Substitutions in a minibinder against a Puccinia coronata core-binding domain protein

The target was the core-binding (CB) domain-containing protein from Puccinia coronata f. sp. avenae.

Target sequence: MNFQQIAAFLRNGTEEQTITAPDIRVLSGWSKSTLVSYNAAVKKFVTFKKESKEGCYRLPITTRNVYEFVTWAGWGEGNKGTNNILASSLTKYLHGLKAWHTFHNADYPHATAKRVKLMLKASGQQDA

Starting minibinder: NPPLFDVTLEDDGGIYTFTITYRETGETWILVFTEDTQEAALRELQNILIELKDKVSDDDFMVFVAKIFVKMEDADFDDDIMQRLQDVYNALQ

Structure prediction before any mutation:
Amino acid sequence: MNFQQIAAFLRNGTEEQTITAPDIRVLSGWSKSTLVSYNAAVKKFVTFKKESKEGCYRLPITTRNVYEFVTWAGWGEGNKGTNNILASSLTKYLHGLKAWHTFHNADYPHATAKRVKLMLKASGQQDA
Amino acid sequence: NPPLFDVTLEDDGGIYTFTITYRETGETWILVFTEDTQEAALRELQNILIELKDKVSDDDFMVFVAKIFVKMEDADFDDDIMQRLQDVYNALQ
């Protein structure tokens, strides 16, 4: 197990948590490369929270967190280059955030899915 | 059930103090990470891993190491420090 490359995925917020051996065994359901990708998604979300005035976070994330994250990543300073984060990359980040909730036995706000789909479509049109 | 190890990390103005307690025996290690002491503190943490590997189950050892890495990530420890600890963990497998 490469704990260094997945440490962000292993935490569920800024508050203290208990990690158990069964929890770590759940990680075996994903490949190493998948976990590294999911960890990158979590790191992106944590960067978003650090740049917001709230700073702290806990699972489950809120519907507001999801919409603000997608806005920040697709139209904001989440990509400091000449281009915003591509809609396809943002879709992968959201898959990572969903897996993060699965690992921590938390209820991802799936009710956001339809509005997020529209946001990703709009971001993709802008990317073209 | 409570975990076999308590691991806490306190941040006092950029001075990071791990307190590790082995709950079954009450044995406690205190490791202070500053710019001047981080090499010695890392070496002691690596030695704790080496000592504990043979004293506890593989599952309890894995949970202990995971807790340490989560605390280091939360405190934004240098990737080099974290990788050097990971290297010792890998060598013990």

Nothing was measured in a lab, so every structure and outcome below is a computed prediction.

1. The first trial combined M62V and D74M in the binder's second helix. M62 had packed against target I24, while D74 had leaned on target R11 and formed a salt bridge with it. Put simply, the pair was predicted to make the binder stick more tightly, and this became the running best. V62 still reached I24, M74 lay against R11 without the salt bridge, and binder A66 picked up target I19. Perhaps the shorter valine let the helix settle closer, or methionine suited the arginine's hydrocarbon stem, but neither substitution was tested alone.

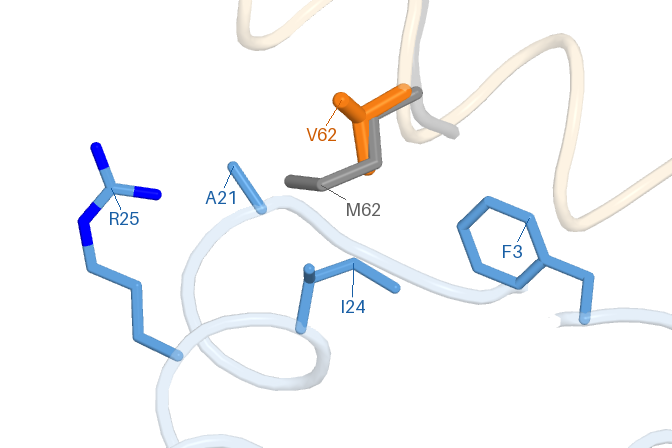
M62V near target F3, A21, I24 and R25, with the old side chain gray, the new one orange and target residues blue. Here and below, any dashes link polar atoms that lie close in one sampled model; some don't hold up in repeat predictions, and the text doesn't count them.

2. Next came M74Q and Q86T. M74 had touched target R11, and Q86, in the third helix, had hydrogen-bonded to the backbone of target M1, F3 and Q4 while resting against N2 and Q4. With these substitutions the binder was expected to bind about as before, and neither was kept. Q74 still met R11, T86 hydrogen-bonded to target Q4, and binder D79 gained a backbone hydrogen bond to that same residue. The new bonds may have offset those lost.

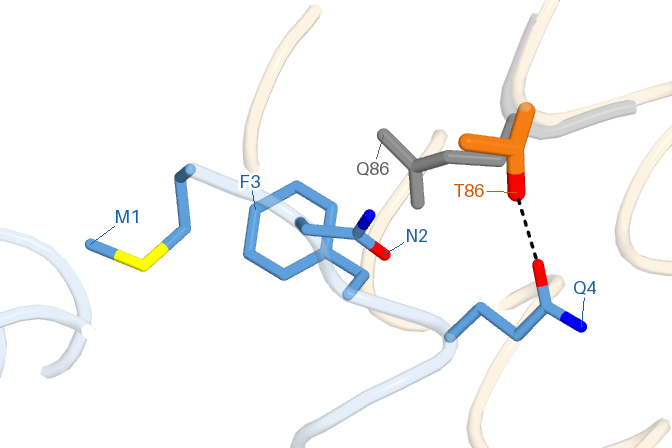
Q86T beside target M1, N2, F3 and Q4.

3. V62A and A66L changed positions one helical turn apart, where V62 had contacted target I24 and A66 had contacted target F3 and I19. The prediction flagged a large affinity loss, so the running best stood. A62 kept I24, L66 added target L10, and binder V63 gained target I19 and I24, but the salt bridge from binder D76 to target K50 disappeared. Moving bulk along the helix may have changed how it sat, at a cost the extra contacts could not repay.

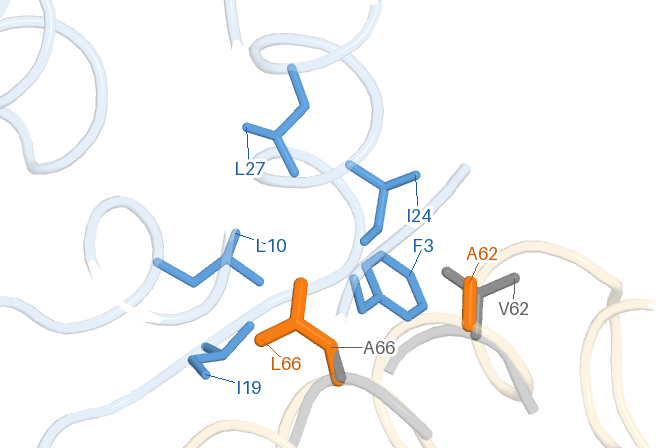
A66L and V62A with target F3, L10, I19, I24 and L27.

4. This trial paired V62Y, at the contact with target I24, with Q86K, at the hydrogen bonds to the target's N-terminal backbone. The variant's computed affinity was far lower than that of the running best, and it was dropped. No reliable bound arrangement emerged, so any explanation is tentative. Tyrosine may have been hard to accommodate, and a lysine side chain cannot accept hydrogen bonds as glutamine does.

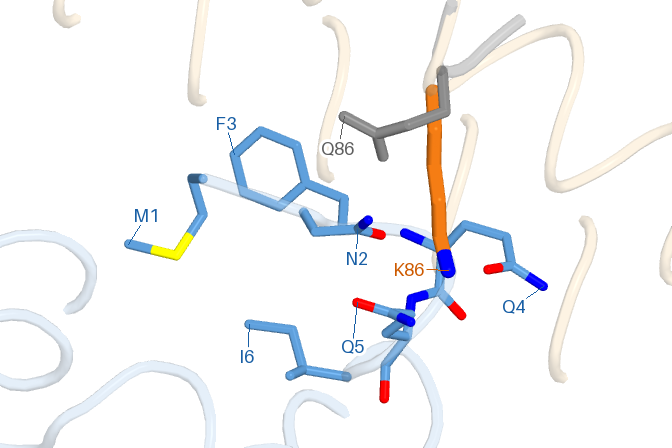
Q86K, overlaid on the earlier design's pose, beside target residues M1 through I6.

5. F69D and Q86N replaced the ring that had packed against target F3 and Q4 and shortened the amide that had bonded to their backbone. Predicted binding was far worse than that of the running best, and both were discarded. The binder could not be placed with confidence. A plausible cause was the aspartate, since burying a charge beside target F3 would be costly.

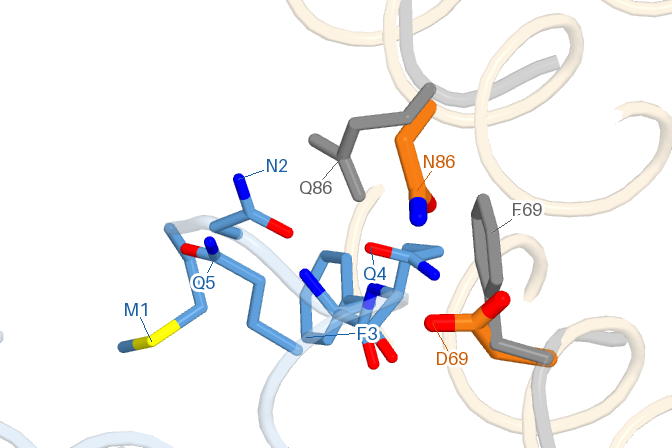
Q86N and F69D, superimposed on the earlier pose, near target residues M1 through Q5.

6. F69Y added a hydroxyl to the ring that had met target F3 and Q4, and V70Y enlarged the valine that had touched target L10. In short, the tyrosines were predicted to make the binder stick far less tightly, and they were not kept. The pose was too uncertain to read contacts from. The hydroxyl at 69 might have lacked a partner, or the ring at 70 might have lacked room.

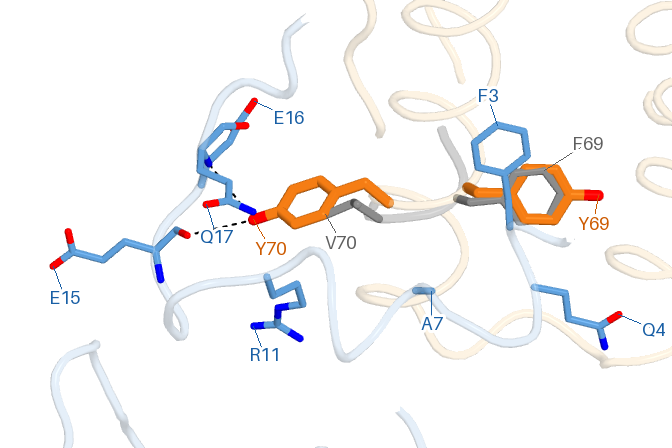
V70Y and F69Y with target F3, Q4, A7, R11 and E16.

7. F69N and V70E altered the same positions, again changing the contacts with target F3 and Q4 and with target L10, respectively. So modified, the binder was expected to bind far less readily, leaving the running best in place. No dependable complex was predicted. Trading two neighboring hydrophobic side chains for an amide and an acid probably removed much of the benefit of burying this helix face.

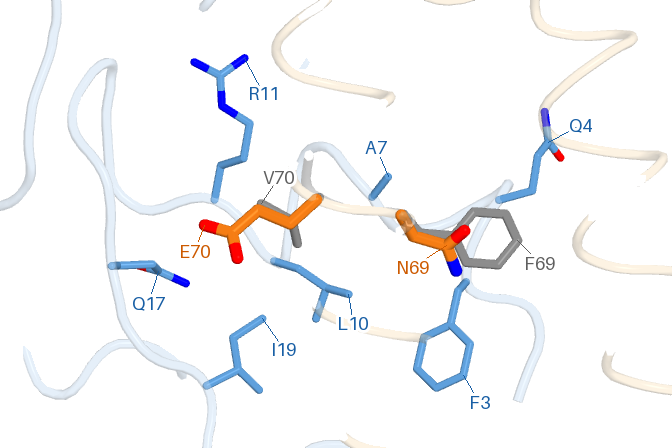
F69N and V70E, laid onto the earlier pose, among target F3, Q4, A7, L10 and R11.

8. V62F and F69I put a ring where valine had touched target I24 and removed the one against target F3 and Q4. The calculation pointed to an affinity loss, and the pair was set aside. F62 reached target M1, F3, I24 and L27, whereas I69 held only F3. Binder V63 traded target A21 for I24, and binder V70 gained target A7 and R11, while binder A66 and E73 lost target I19 and A8, respectively. The helix appeared to have shifted, and the new ring apparently did not stand in for the old one.

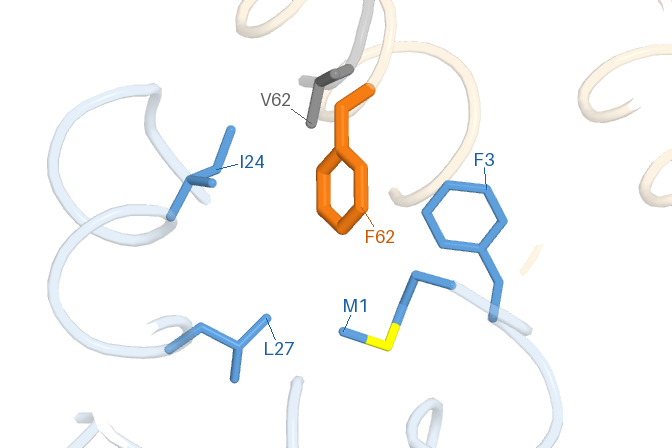
V62F with target M1, F3, I24 and L27.

9. V65A trimmed a side chain that had packed against target F3, and Q86E turned the amide bonded to the target's N-terminal backbone into an acid. The variant's modelled affinity was far below that of the running best, so it went no further. A65 still touched F3. E86 packed against target N2 and F3 and kept the backbone bonds to F3 and Q4, but lost the one to M1. The bridge from binder D76 to target K50 also went. Charged glutamate cannot donate a hydrogen bond, which could explain the loss at M1, though thinner packing by alanine may have mattered too.

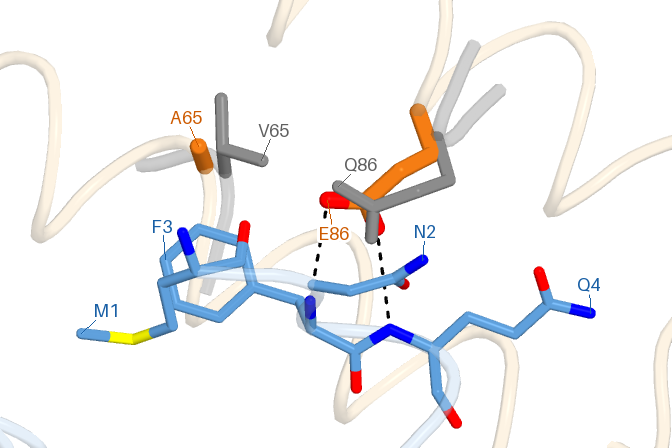
Q86E and V65A beside target M1, N2, F3 and Q4.

10. F69E was tried with E73W. F69 had rested on target F3 and Q4, and E73 on target A7, A8 and R11. Binding after these substitutions was predicted to be far worse than that of the running best, and neither was retained. With no trustworthy pose, the likely reasons came from chemistry alone: an acid facing target F3, and a bulky indole where the helix ran close to the target's alanines.

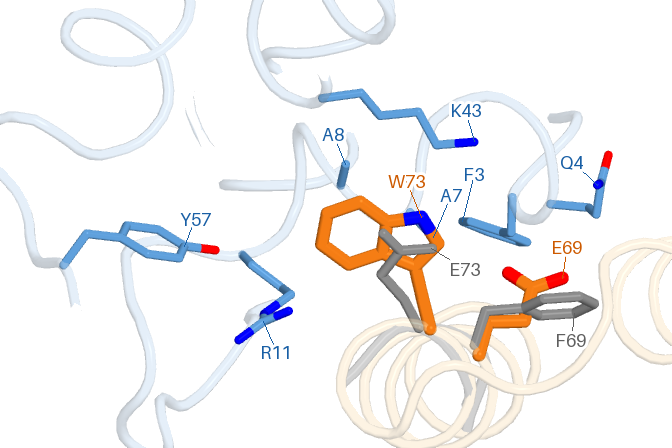
E73W and F69E, overlaid on the earlier pose, near target F3, Q4, A7, A8 and R11.

11. F69A and Q86N shortened both the residue packed against target F3 and Q4 and the one bonded to the backbone of target M1, F3 and Q4. Put simply, the modelled binder stuck far less tightly, and the running best stayed. A69 touched only F3. N86 packed against and hydrogen-bonded to target N2, but of the original backbone bonds it kept only the one to F3. Both replacements probably lacked the reach to cover this patch fully.

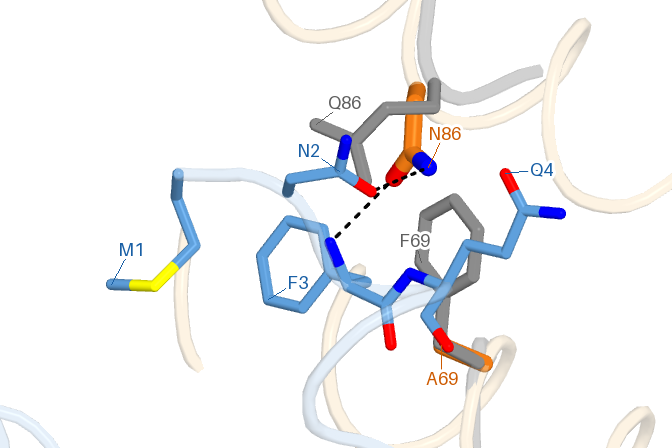
Q86N and F69A with target M1, N2, F3 and Q4.

12. L31I, in the binder's third strand, and L45I, in its first helix, changed residues that had made no steady contact with the target. Carrying them, the binder was predicted to bind much as before, and they were not adopted. Neither isoleucine engaged the target, although binder V70 gained a contact with target R11. Such conservative swaps away from the interface presumably left the binding face nearly intact.

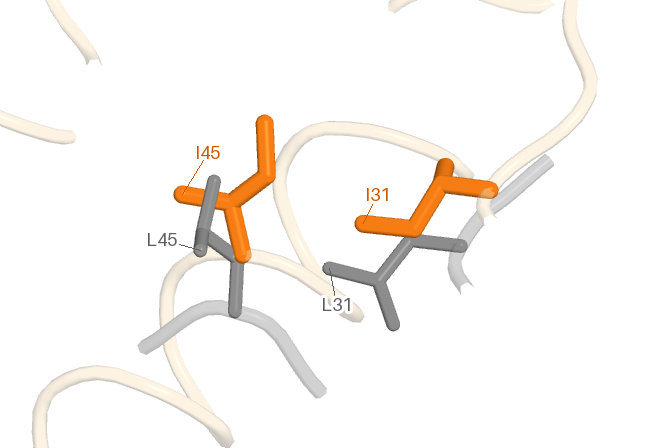
L31I and L45I, with no target residue close enough to draw.

13. F69L and E73A replaced the ring against target F3 and Q4 and the glutamate along target A7, A8 and R11. The prediction signalled a large drop in affinity, and the variant was discarded. Its position on the target was uncertain. As with isoleucine in trial 8, hydrophobicity alone may not have replaced a flat ring, but the truncation at 73 could also have been responsible.

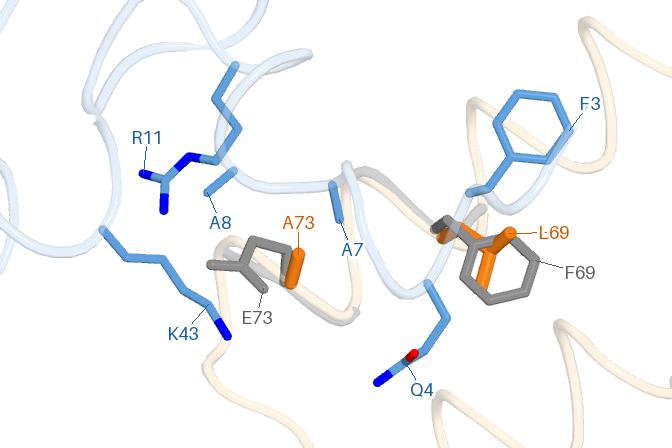
E73A and F69L, superimposed on the earlier pose, with target F3, Q4, A7, A8 and R11.

14. A66K and Q86M changed the alanine that had nestled against target F3 and I19 and the glutamine that had bonded to the target's N-terminal backbone. Compared with the running best, the variant's predicted affinity was far lower, and it was dropped. No convincing pose was found. Lysine would have brought charge into a hydrophobic spot, and methionine could not have reproduced the amide's hydrogen bonds, so either might have contributed.

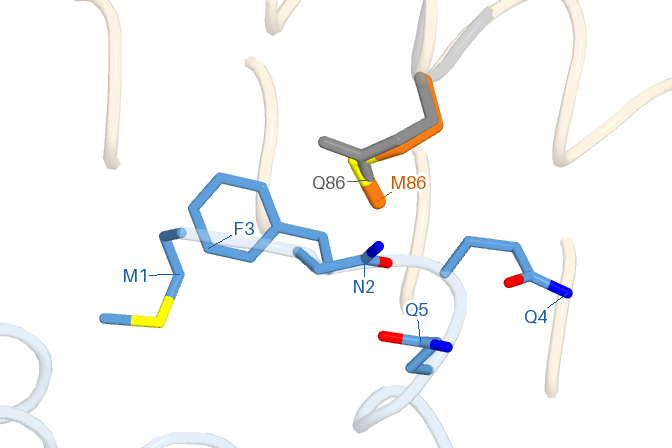
Q86M, laid onto the earlier pose, beside target residues M1 through Q5.

15. E73D and Q83S shortened two polar side chains. E73 had packed against target A7, A8 and R11, while Q83 had only grazed target Q4. Computed binding was better than that of the running best, and both substitutions were carried forward. D73 gave up A8 but kept A7 and R11, and now formed a salt bridge with the arginine. Binder S83 and D79 each gained a backbone hydrogen bond to target Q4, binder Q86 stopped packing against that residue, and binder V70 gained target R11. The shorter acid may have positioned its charge better, while serine may have made room for Q4 to approach the third helix.

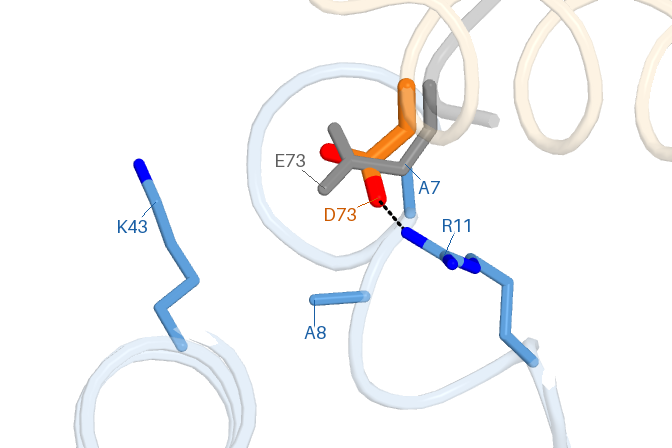
E73D with target A7, A8, R11 and K43.

16. Q46K changed a first-helix residue with no steady target contact, and D73E lengthened the aspartate that had touched target A7 and paired with target R11. In plain terms, the binder was predicted to stick less tightly, so Q46 and D73 stayed. K46 made no lasting contact, and E73 packed against target A7 and A8 but lost R11, salt bridge included. Since S83 was still present, this suggested that aspartate had contributed to the gain in trial 15, although an effect of K46 could not be excluded.

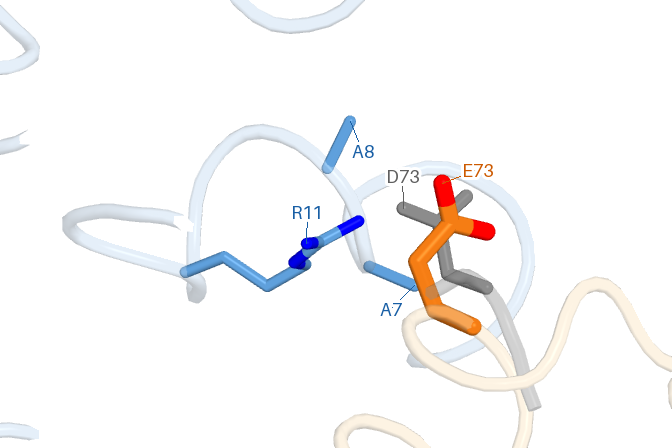
D73E beside target A7, A8 and R11.

17. D6L and Y22N lay in the binder's first and second strands, where neither original residue had consistently touched the target. With them, the binder was expected to bind more readily, and this became the running best. Neither new residue made a steady target contact, so the contacts did not explain the gain. An indirect effect on the binder's fold was one possibility.

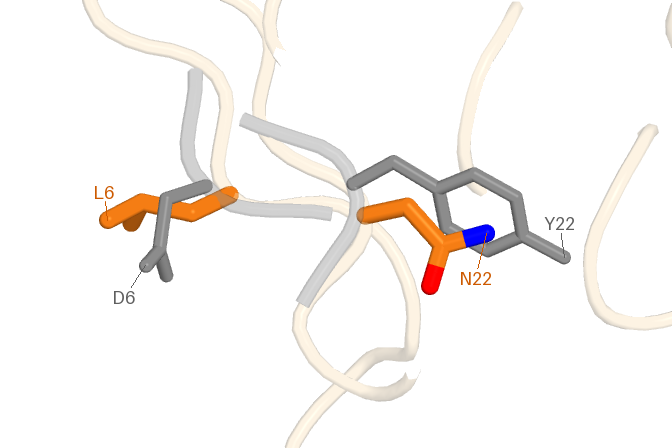
D6L and Y22N, with no target residue near enough to be shown.

18. A66W and K67F placed aromatic rings in the second helix, where A66 had touched target F3 and K67 had just brushed target I19. The calculation flagged an affinity loss, and neither was kept. W66 spread across target F3, L10, I19, D23, I24, L27 and F103, and F67 packed against I19. Binder D59 gained target I24, and binder V63 exchanged target A21 for I19. As in trial 3, a larger residue at 66 touched more of the target in a design that fared worse, perhaps because the bulk disturbed the seating of the helix.

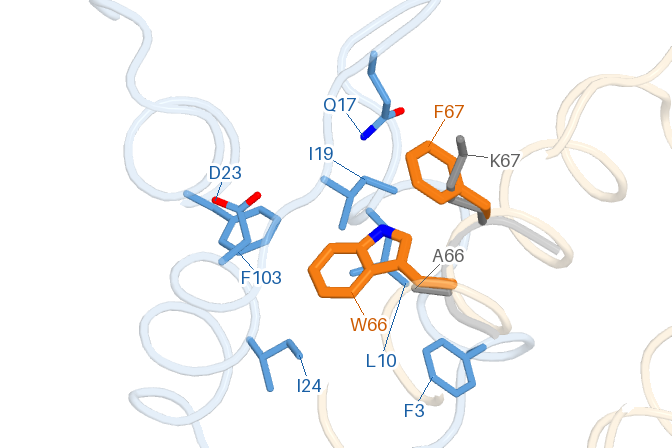
A66W and K67F among target F3, L10, I19, D23, I24 and F103.

The best design overall came from trial 17. It carried D6L, Y22N, M62V, E73D, D74M and Q83S, and it was predicted to bind far better than the starting minibinder, with a confidently modelled interface.

Final sequence: NPPLFLVTLEDDGGIYTFTITNRETGETWILVFTEDTQEAALRELQNILIELKDKVSDDDFVVFVAKIFVKMDMADFDDDIMSRLQDVYNALQ

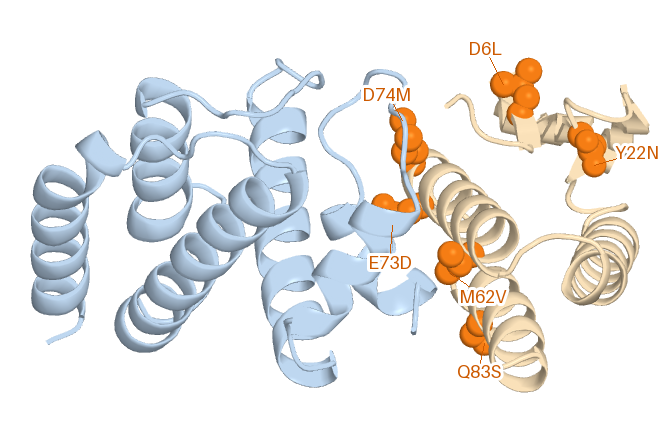
The whole final complex, with the target pale blue, the binder pale orange and side chains that differ from the start as orange spheres.

For this target, the predictions favored a closely fitted hydrophobic face on the binder's second helix. Binder V62, V65, A66 and F69, joined by Y89 from the third helix, surrounded target F3. Binder V62 also covered target I24, V63 met target T20 and A21, and V70 met target L10 and R11. The preferred pattern was phenylalanine at 69, alanine at 66 and compact valines around them. Every variant that replaced F69 fared worse, though each also carried a second substitution.

Around that core, the predictions favored polar groups of suitable length. Aspartate at binder position 73 paired with target R11 where glutamate did not, and binder M74 packed alongside on target R11 and T14. Binder Q86 held the target's N-terminal backbone, while binder D79 and S83 made backbone hydrogen bonds to target Q4. Threonine was the only replacement at 86 seen in a variant that held level. Salt bridges from binder D59, K71 and D76 to target R25, E16 and K50, respectively, completed the interface, although those binder positions were never varied.

The predictions disfavored designs with charge at binder positions 66, 69 or 70, with large side chains at 62, 66 or 70, or with alanine in place of V62, V65 or F69. They also gave no reason to chase contacts for their own sake, since several variants touched more of the target and were still expected to bind less well.